# Side-chain preferences of a minibinder against a CBM11 domain-containing protein

The target is a bacterial protein containing a family 11 carbohydrate-binding module (CBM11). The site spans a face of β-strands, the loops around it, and a helical segment near the N-terminus. All structures and binding effects described here are computed rather than measured.

Target sequence: MLSKTQSQTWNGLKKSFFGFCLAIALMLPANAQGADTKAGADTDSTNSEANVSTKQSANLPKGWFPAGSHPGDYMMAVDKIVVHSGASSATIKSIVPEPKGFGTLMQQCGPGDYREKRVRFSSYIKSKDVTGWAGLWFRVDGGKARSLRFDNMQDRPIKGTNDWTKCENVLDVPKESTNLAYGVLLSGGGQVWFDDVNFEIVDKSVPTTDVRGGNQKPSNLKFED

Starting binder sequence: KEVDFDKWLIVIKREGDFYQIELNSMKTEELIIVEMKYNKEKNKYEILIEIEDKEKEYYVEKKGSFEEVYEEVKELVKEIL

Co-folded model of the target and the binder:
Amino acid sequence: MLSKTQSQTWNGLKKSFFGFCLAIALMLPANAQGADTKAGADTDSTNSEANVSTKQSANLPKGWFPAGSHPGDYMMAVDKIVVHSGASSATIKSIVPEPKGFGTLMQQCGPGDYREKRVRFSSYIKSKDVTGWAGLWFRVDGGKARSLRFDNMQDRPIKGTNDWTKCENVLDVPKESTNLAYGVLLSGGGQVWFDDVNFEIVDKSVPTTDVRGGNQKPSNLKFED
Amino acid sequence: KEVDFDKWLIVIKREGDFYQIELNSMKTEELIIVEMKYNKEKNKYEILIEIEDKEKEYYVEKKGSFEEVYEEVKELVKEIL
């Protein structure tokens, strides 16, 4: 669809984005979020119920970042009080009365040694007053930034109030994979916590949990895998 | 096709004058990469829209603040899809 001239400009622009894993600048434009982007001067004040919004940017788990359709409708932080094990969990809490979309706390990495493996991504998740739904999600991306495999637990959503429950996504990571993205999402209102995040290579006899992703077509019909 | 960005995963990354915006339809697995660069000489954003699962690319230029242009681009993506 691009003209010859626009195609040349286009390639130049793509070269400028080489090394995209480098910085997640504070990515919510202050004006676009419509949010309480409270620049917290207070870094270590303390629990998830008190003043979480003033700490969101300063109290995020290292290496994890906010995203979603409306991340500004949520506070996301480390929680040192509601914990499954160890010293801390991560939490996502709605901070508006009726969130229209969802927030997620997520991470990305290269596929590494997971290529050609079946991978279980798991976490314990606790929920309180979830009015929409929440889930553990995992996406395997391919060579053209294409989603190759995907599971967000939309077929088994977390709703309401539940104590710590182990949740998992089991996906194949194909040879052509270029990126893994994953996290916990909260759609609508309420709060979730997640803790004890783990990645594990599993035997191919463990069933995958893809939802509408890479397994929406018949496969292995010759029984040779 | 009815597009509701309230249900999409949006990740915005910035490096200097460049933005990379990932729009991912979590439900239908559509993935659009929007790259925006502010061109100071033109006083415009230069924008590349890549619809990854259809292997289509679109180039546009738009004047305005980041927020104004971003909302216009989302409307354009809706028309493309």
């Amino acid at each position: 669809m691009l003209s010859k001239t626009q195609s040349q400009t286009w390639n130049g622009l793509k070269k400028s984005f080489f090394g995209f894993c480098l910085a997640i600048a504070l990515m919510l434009p202050a004006n676009a979020q419509g949010a309480d982007t409270k620049a917290g001067a207070d870094t270590d004040s303390t629990n998830s119920e008190a003043n979480v919004s003033t700490k969101q940017s300063a109290n995020l788990p290292k290496g994890w970042f906010p995203a979603g359709s409306h991340p500004g409708d949520y506070m996301m932080a480390v929680d040192k009080i509601v914990v499954h094990s160890g010293a801390s969990s991560a939490t996502i809490k709605s901070i508006v009365p009726e969130p229209k979309g969802f927030g997620t706390l997520m991470q990305q990495c290269g596929p590494g040694d997971y290529r050609e493996k079946r991978v279980r991504f798991s976490s314990y998740i606790k929920s309180k007053d979830v009015t929409g739904w929440a889930g553990l999600w995992f996406r395997v991306d391919g060579g053209k930034a294409r989603s190759l495999r995907f599971d967000n637990m939309q077929d088994r959503p977390i709703k309401g109030t539940n104590d710590w429950t182990k949740c998992e996504n089991v996906l194949d990571v194909p040879k052509e994979s270029t990126n893994l993205a994953y996290g916990v999402l909260l759609s609508g209102g309420g709060q979730v916590w997640f803790d004890d995040v783990n990645f594990e290579i599993v035997d191919k006899s463990v069933p995958t949990t893809d939802v509408r992703g890479g397994n929406q077509k018949p496969s292995n019909l010759k029984f040779e895998d | 096709k009815e597009v509701d960005f309230d249900k999409w995963l949006i990740v915005i990354k910035r490096e200097g004058d460049f933005y990379q915006i990932e729009l991912n339809s979590m439900k239908t697995e559509e993935l659009i990469i929007v790259e925006m660069k502010y061109n100071k000489e033109k006083n415009k954003y230069e924008i590349l829209i890549e619809i990854e699962d259809k292997e289509k690319e679109y180039y546009v230029e738009k004047k305005g603040s980041f927020e104004e242009v971003y909302e216009e681009v989302k409307e354009l993506v809706k028309e493309i899809l």

Each variant is built on and compared with the parent sequence, meaning the best design so far.

## The first strand and the surrounding sheet

In K7->M/I10->S, binder K7 only grazes target S69 and F102, while I10 rests against target S69 and shares a backbone hydrogen bond with G68. The variant is predicted to bind less strongly. It has no reliable modelled placement; serine may destabilize the strand, although the two mutations cannot be separated.

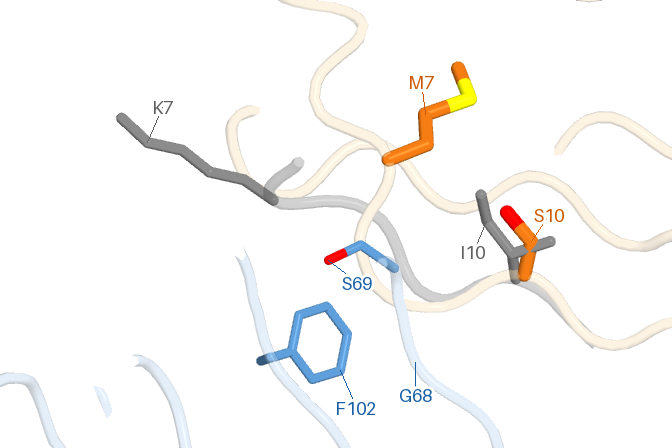
I10->S/K7->M overlaid on the parent pose near target G68, S69 and F102, with old side chains gray, new ones orange and target residues blue. Only one of the repeated predictions is pictured each time, with dashes for its possible hydrogen bonds; the text goes by what most predictions agree on, which may be fewer bonds.

L48->Y/E67->I alters binder residues that touch target W10 and A32, respectively. In silico, this looks like a wash. Y48 stays against W10, while I67 has no steady partner. The binder shifts, its N24 gaining a hydrogen bond to target R139 and its V11 leaving target M106, changes that may offset each other.

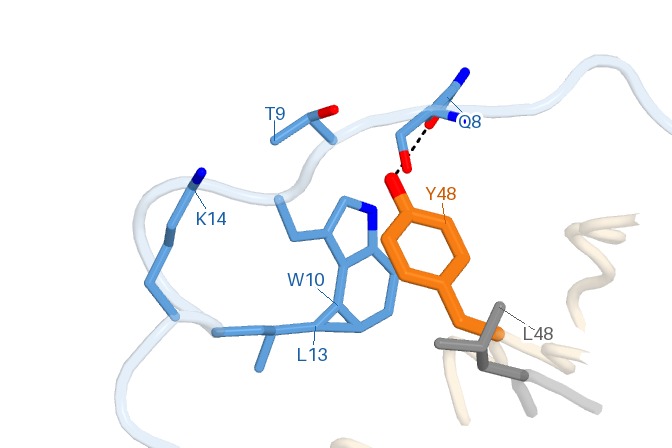
L48->Y beside target W10, L13 and K14.

L9->E/E29->Q replaces a leucine nestled against target A67, F102 and W137, and a glutamate touching target R212. The variant is expected to bind less tightly than the parent sequence. No dependable pose emerges, but placing a carboxylate among nonpolar side chains is a likely cost.

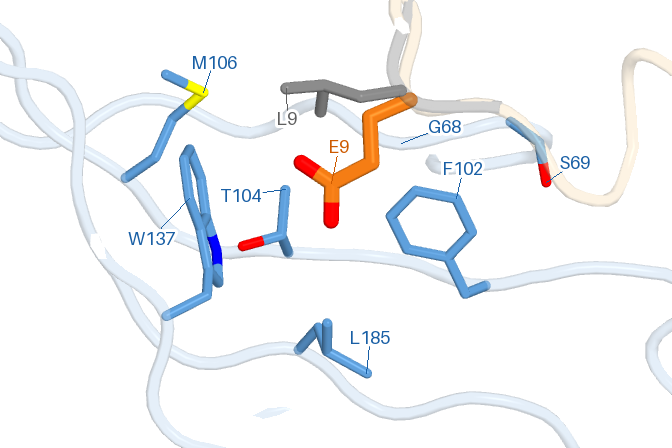
L9->E overlaid on the parent pose among target F102, M106 and W137.

For N24->E/E57->T, binder N24 brushes target R139, and E57 forms a salt bridge with target K14. The predicted binding verdict is unfavorable. The new contacts are uncertain, so either the removal of that bridge or the longer side chain at 24 could be responsible.

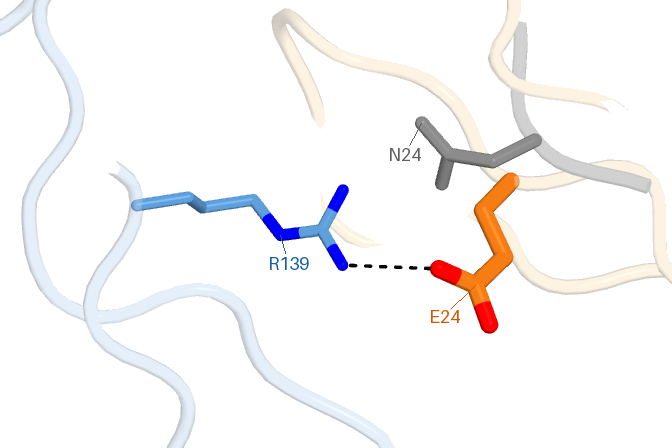
N24->E beside target R139.

I10->E/I12->S changes the isoleucine paired with target G68 and another that skims target P29. Weaker binding is predicted, with no settled pose. Isoleucine favors β-structure, so removing both may loosen the binder's first strand.

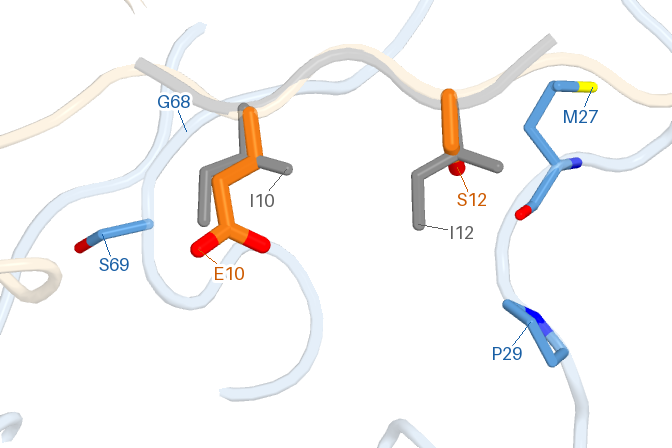
I10->E/I12->S overlaid on the parent pose near target P29, G68 and S69.

W8->Q/L9->Y replaces a tryptophan whose backbone bonds to target S69, along with the leucine facing target F102 and W137. Computationally, this looks like a downgrade. The complex is poorly defined; tyrosine may be too bulky or polar here, though losing the tryptophan could also matter.

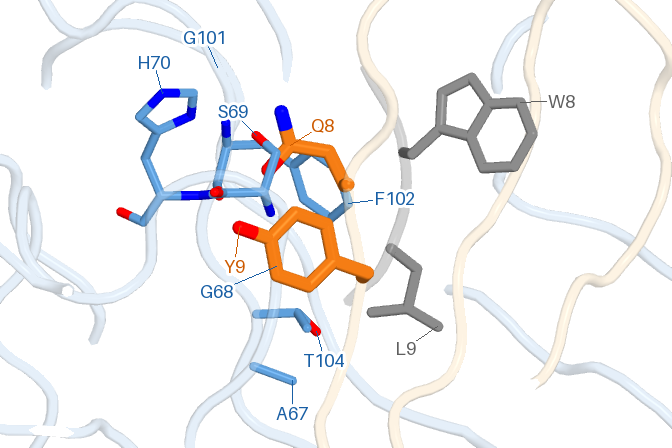
L9->Y/W8->Q overlaid on the parent pose near target A67, S69, H70 and F102.

N24->E/E57->V returns to the light contact with target R139 and the salt bridge to target K14. This variant is expected to bind less tightly than the parent sequence, and it cannot be placed reliably. Like threonine, valine removes the charge at 57, but both come with E24, leaving the cause unresolved.

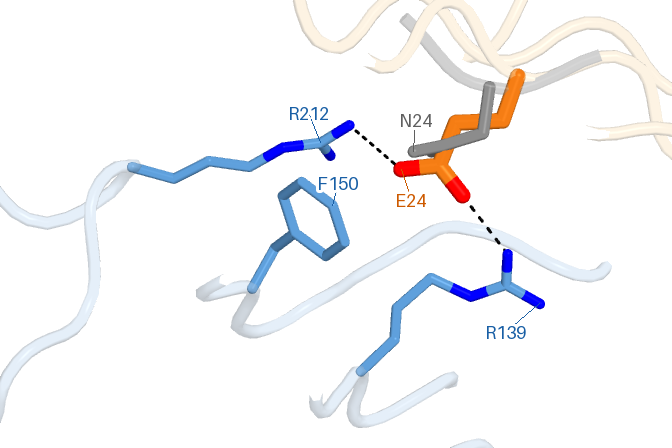
N24->E near target R139, F150 and R212.

I10->M/E29->D changes the residues lying against target S69 and R212. The computed verdict is neutral. M10 keeps the backbone bond to target G68 and touches P71, D29 stays on R212, and a shift lets binder N24 hydrogen-bond to target R139. Position 10 may simply need a hydrophobic residue that supports strand pairing.

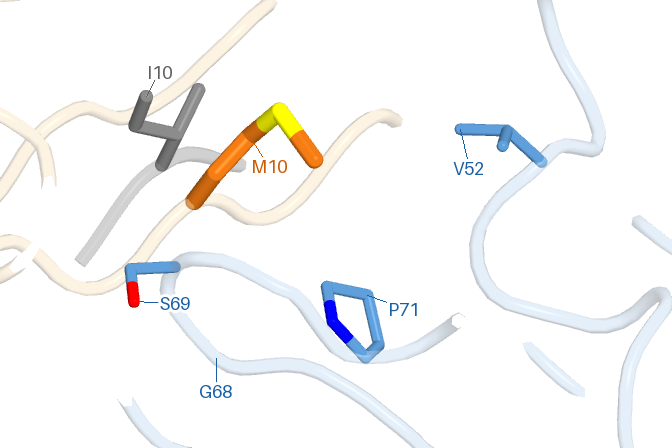
I10->M beside target G68, S69 and P71.

L9->D/E57->L exchanges the leucine on target A67, F102 and W137 and the glutamate paired with target K14. The variant is predicted to bind more weakly. No trustworthy pose results, plausibly because a charge enters a nonpolar patch while a complementary charge is removed elsewhere. The starting design remains the parent sequence.

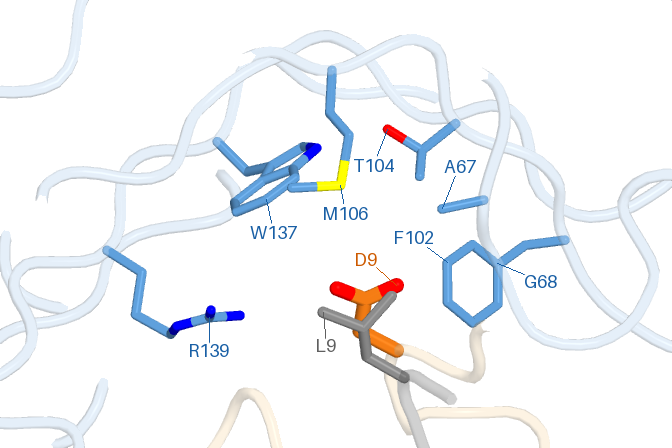
L9->D among target A67, F102, M106 and W137.

## The target helix and the region around R139

In E35->Y/E52->D, binder E35 lies against F17 of the target helix, and E52 touches target K144 and A145. In silico, this looks like an upgrade, and both mutations are carried forward. Y35 meets target W10 and K14, while D52 has no steady contact. As the pose shifts, binder L9, K13 and F18 gain contacts with target M106, F17 and W10, respectively. An aromatic ring plausibly suits this largely nonpolar helix better than a carboxylate, although its effect is not isolated.

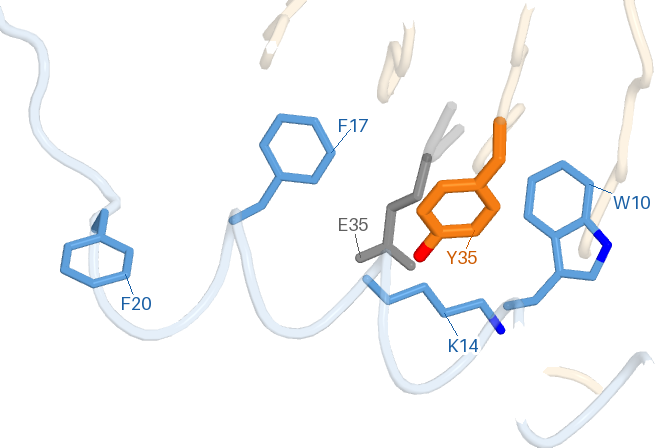
E35->Y beside target W10, K14 and F17.

N24->S/Y70->F replaces an asparagine at the fringe of target R139 and a tyrosine in the binder's helix that has no steady target partner. The variant is expected to bind more tightly than the parent sequence, which it replaces. S24 hydrogen-bonds to R139, while F70 makes no lasting contact. With another shift, binder T28 gains a backbone hydrogen bond to target R212, as binder M26 and K27 leave target W137 and F150. The short hydroxyl side chain may fit neatly beside the arginine, but F70 could contribute through the fold.

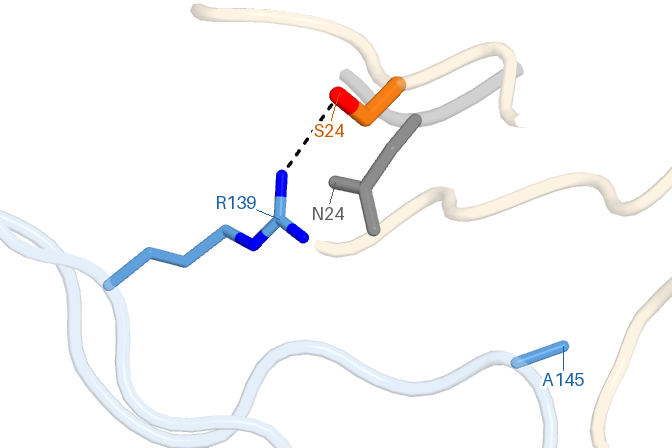
N24->S beside target R139 and A145.

## The binder's central loop and the interface rim

E29->G/I32->V changes a glutamate that now forms a salt bridge with target R146, and an isoleucine without steady target contact. The predicted verdict is strongly favorable, and both mutations enter the parent sequence. G29 makes a backbone hydrogen bond to target S147, while V32 has no steady partner. Binder M26 and K27 gain backbone hydrogen bonds to target N152 and Q154, and binder L9 adds a contact with target G68.

Binder I10 and M26 lose their packing against target S69 and F150, and binder K54 no longer sits near the like-charged target K14. Glycine's small size and flexibility may let the adjoining loop settle against the target, outweighing the lost salt bridge, though V32 may share the credit.

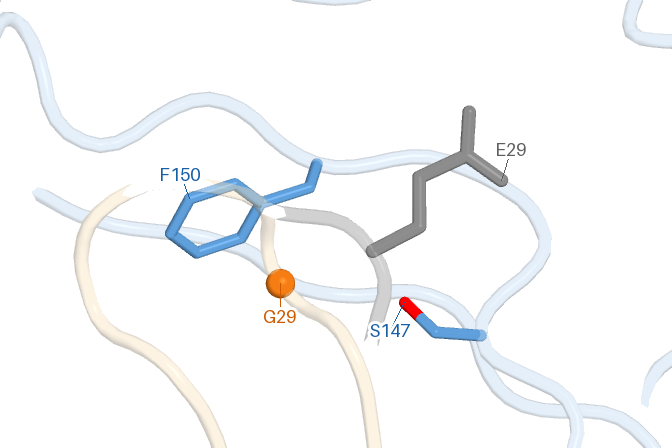
E29->G near target S147 and F150, with the earlier binder overlaid on the new pose.

E15->G/E67->G removes one side chain resting on target F17 and another just reaching target N31. The variant is predicted to bind about as strongly, and it is not retained. G15 only grazes F17 and G67 has no steady contact, suggesting that these glutamates contribute little.

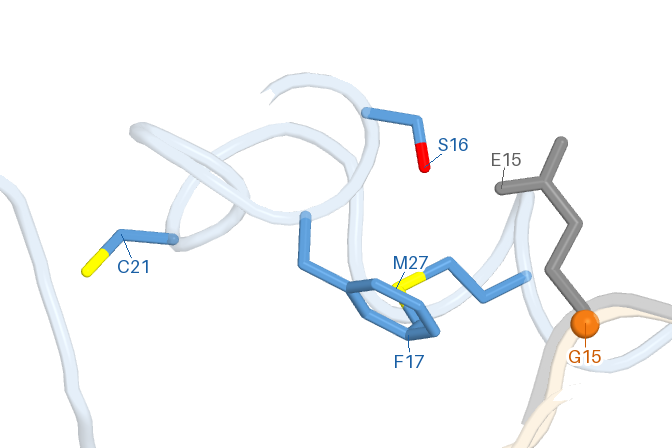
E15->G near target S16, F17 and C21.

In M26->Q/L31->M, binder M26 lies against target F102 and W137 and has a backbone bond to N152, while L31 touches target A145. The calculation suggests a wash, so the parent sequence stands. Q26 loses W137, keeps F102 and N152, and adds a backbone bond to target Q154. M31 spreads across target R139, D141, A145 and S147. These additions may merely balance the lost aromatic contact.

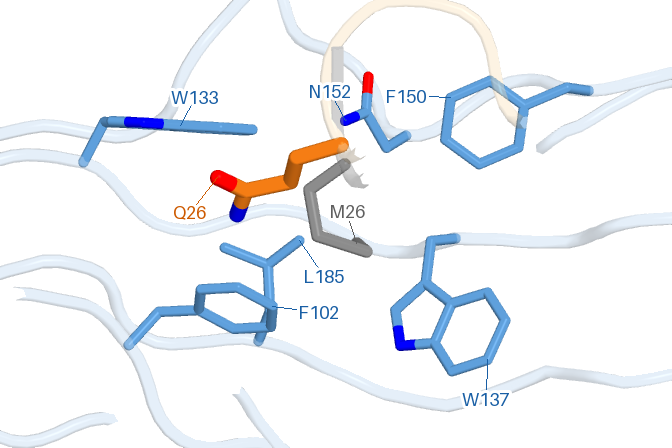
M26->Q among target F102, W137, F150 and N152.

K27->Y/L31->W replaces the lysine with a backbone bond to target Q154 and the leucine on target A145. The variant is expected to bind less tightly than the parent sequence. Y27 leans on Q154 and makes a backbone bond to target R212, while W31 covers target R139, D141, A145 and R146. Binder I10 and M26 regain target S69 and F150, but binder L9 loses target G68 and W137, and binder K13 loses its hydrogen bond to target Q108. The larger rings may lever the first strand out of its preferred position.

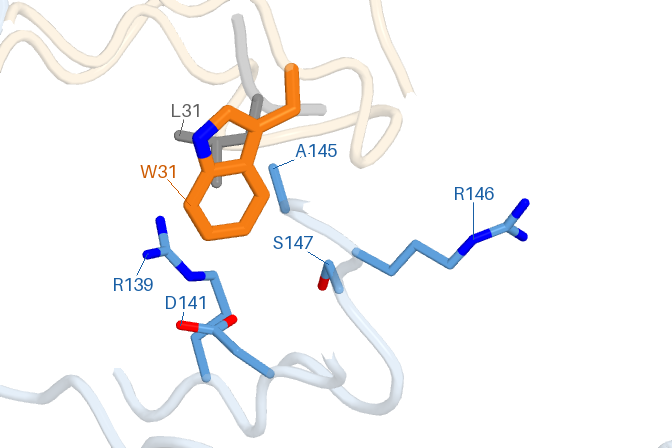
L31->W among target R139, D141, A145 and R146.

## The interface as a whole

The best design carries N24->S/E29->G/I32->V/E35->Y/E52->D/Y70->F and is predicted to bind far better than the starting sequence.

Final binder sequence: KEVDFDKWLIVIKREGDFYQIELSSMKTGELVIVYMKYNKEKNKYEILIEIDDKEKEYYVEKKGSFEEVFEEVKELVKEIL

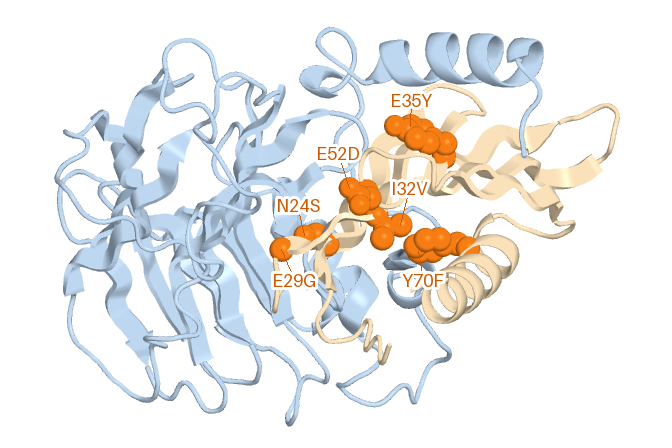
The final complex, with the target pale blue, the binder pale orange and side chains that differ from the start as orange spheres.

The predictions favor a first strand with leucine at 9 against target F102, M106 and W137, and isoleucine or methionine at 10 pairing with target G68. Along the target helix, they favor aromatic or aliphatic side chains at binder positions 18, 35, 48 and 59 around target W10, with glutamates at 50 and 57 facing target K14. Target R139 is met by binder E22 and a small polar residue at 24. Glycine at 29 accompanies a loop held by backbone hydrogen bonds to target S147, N152, Q154 and R212.

The predictions disfavor variants with an acid or tyrosine at binder position 9, serine or glutamate at 10, glutamate at 24, an uncharged residue at 57, or large rings at both 27 and 31. Because every mutation is tested with a partner, these preferences remain inferences about individual positions.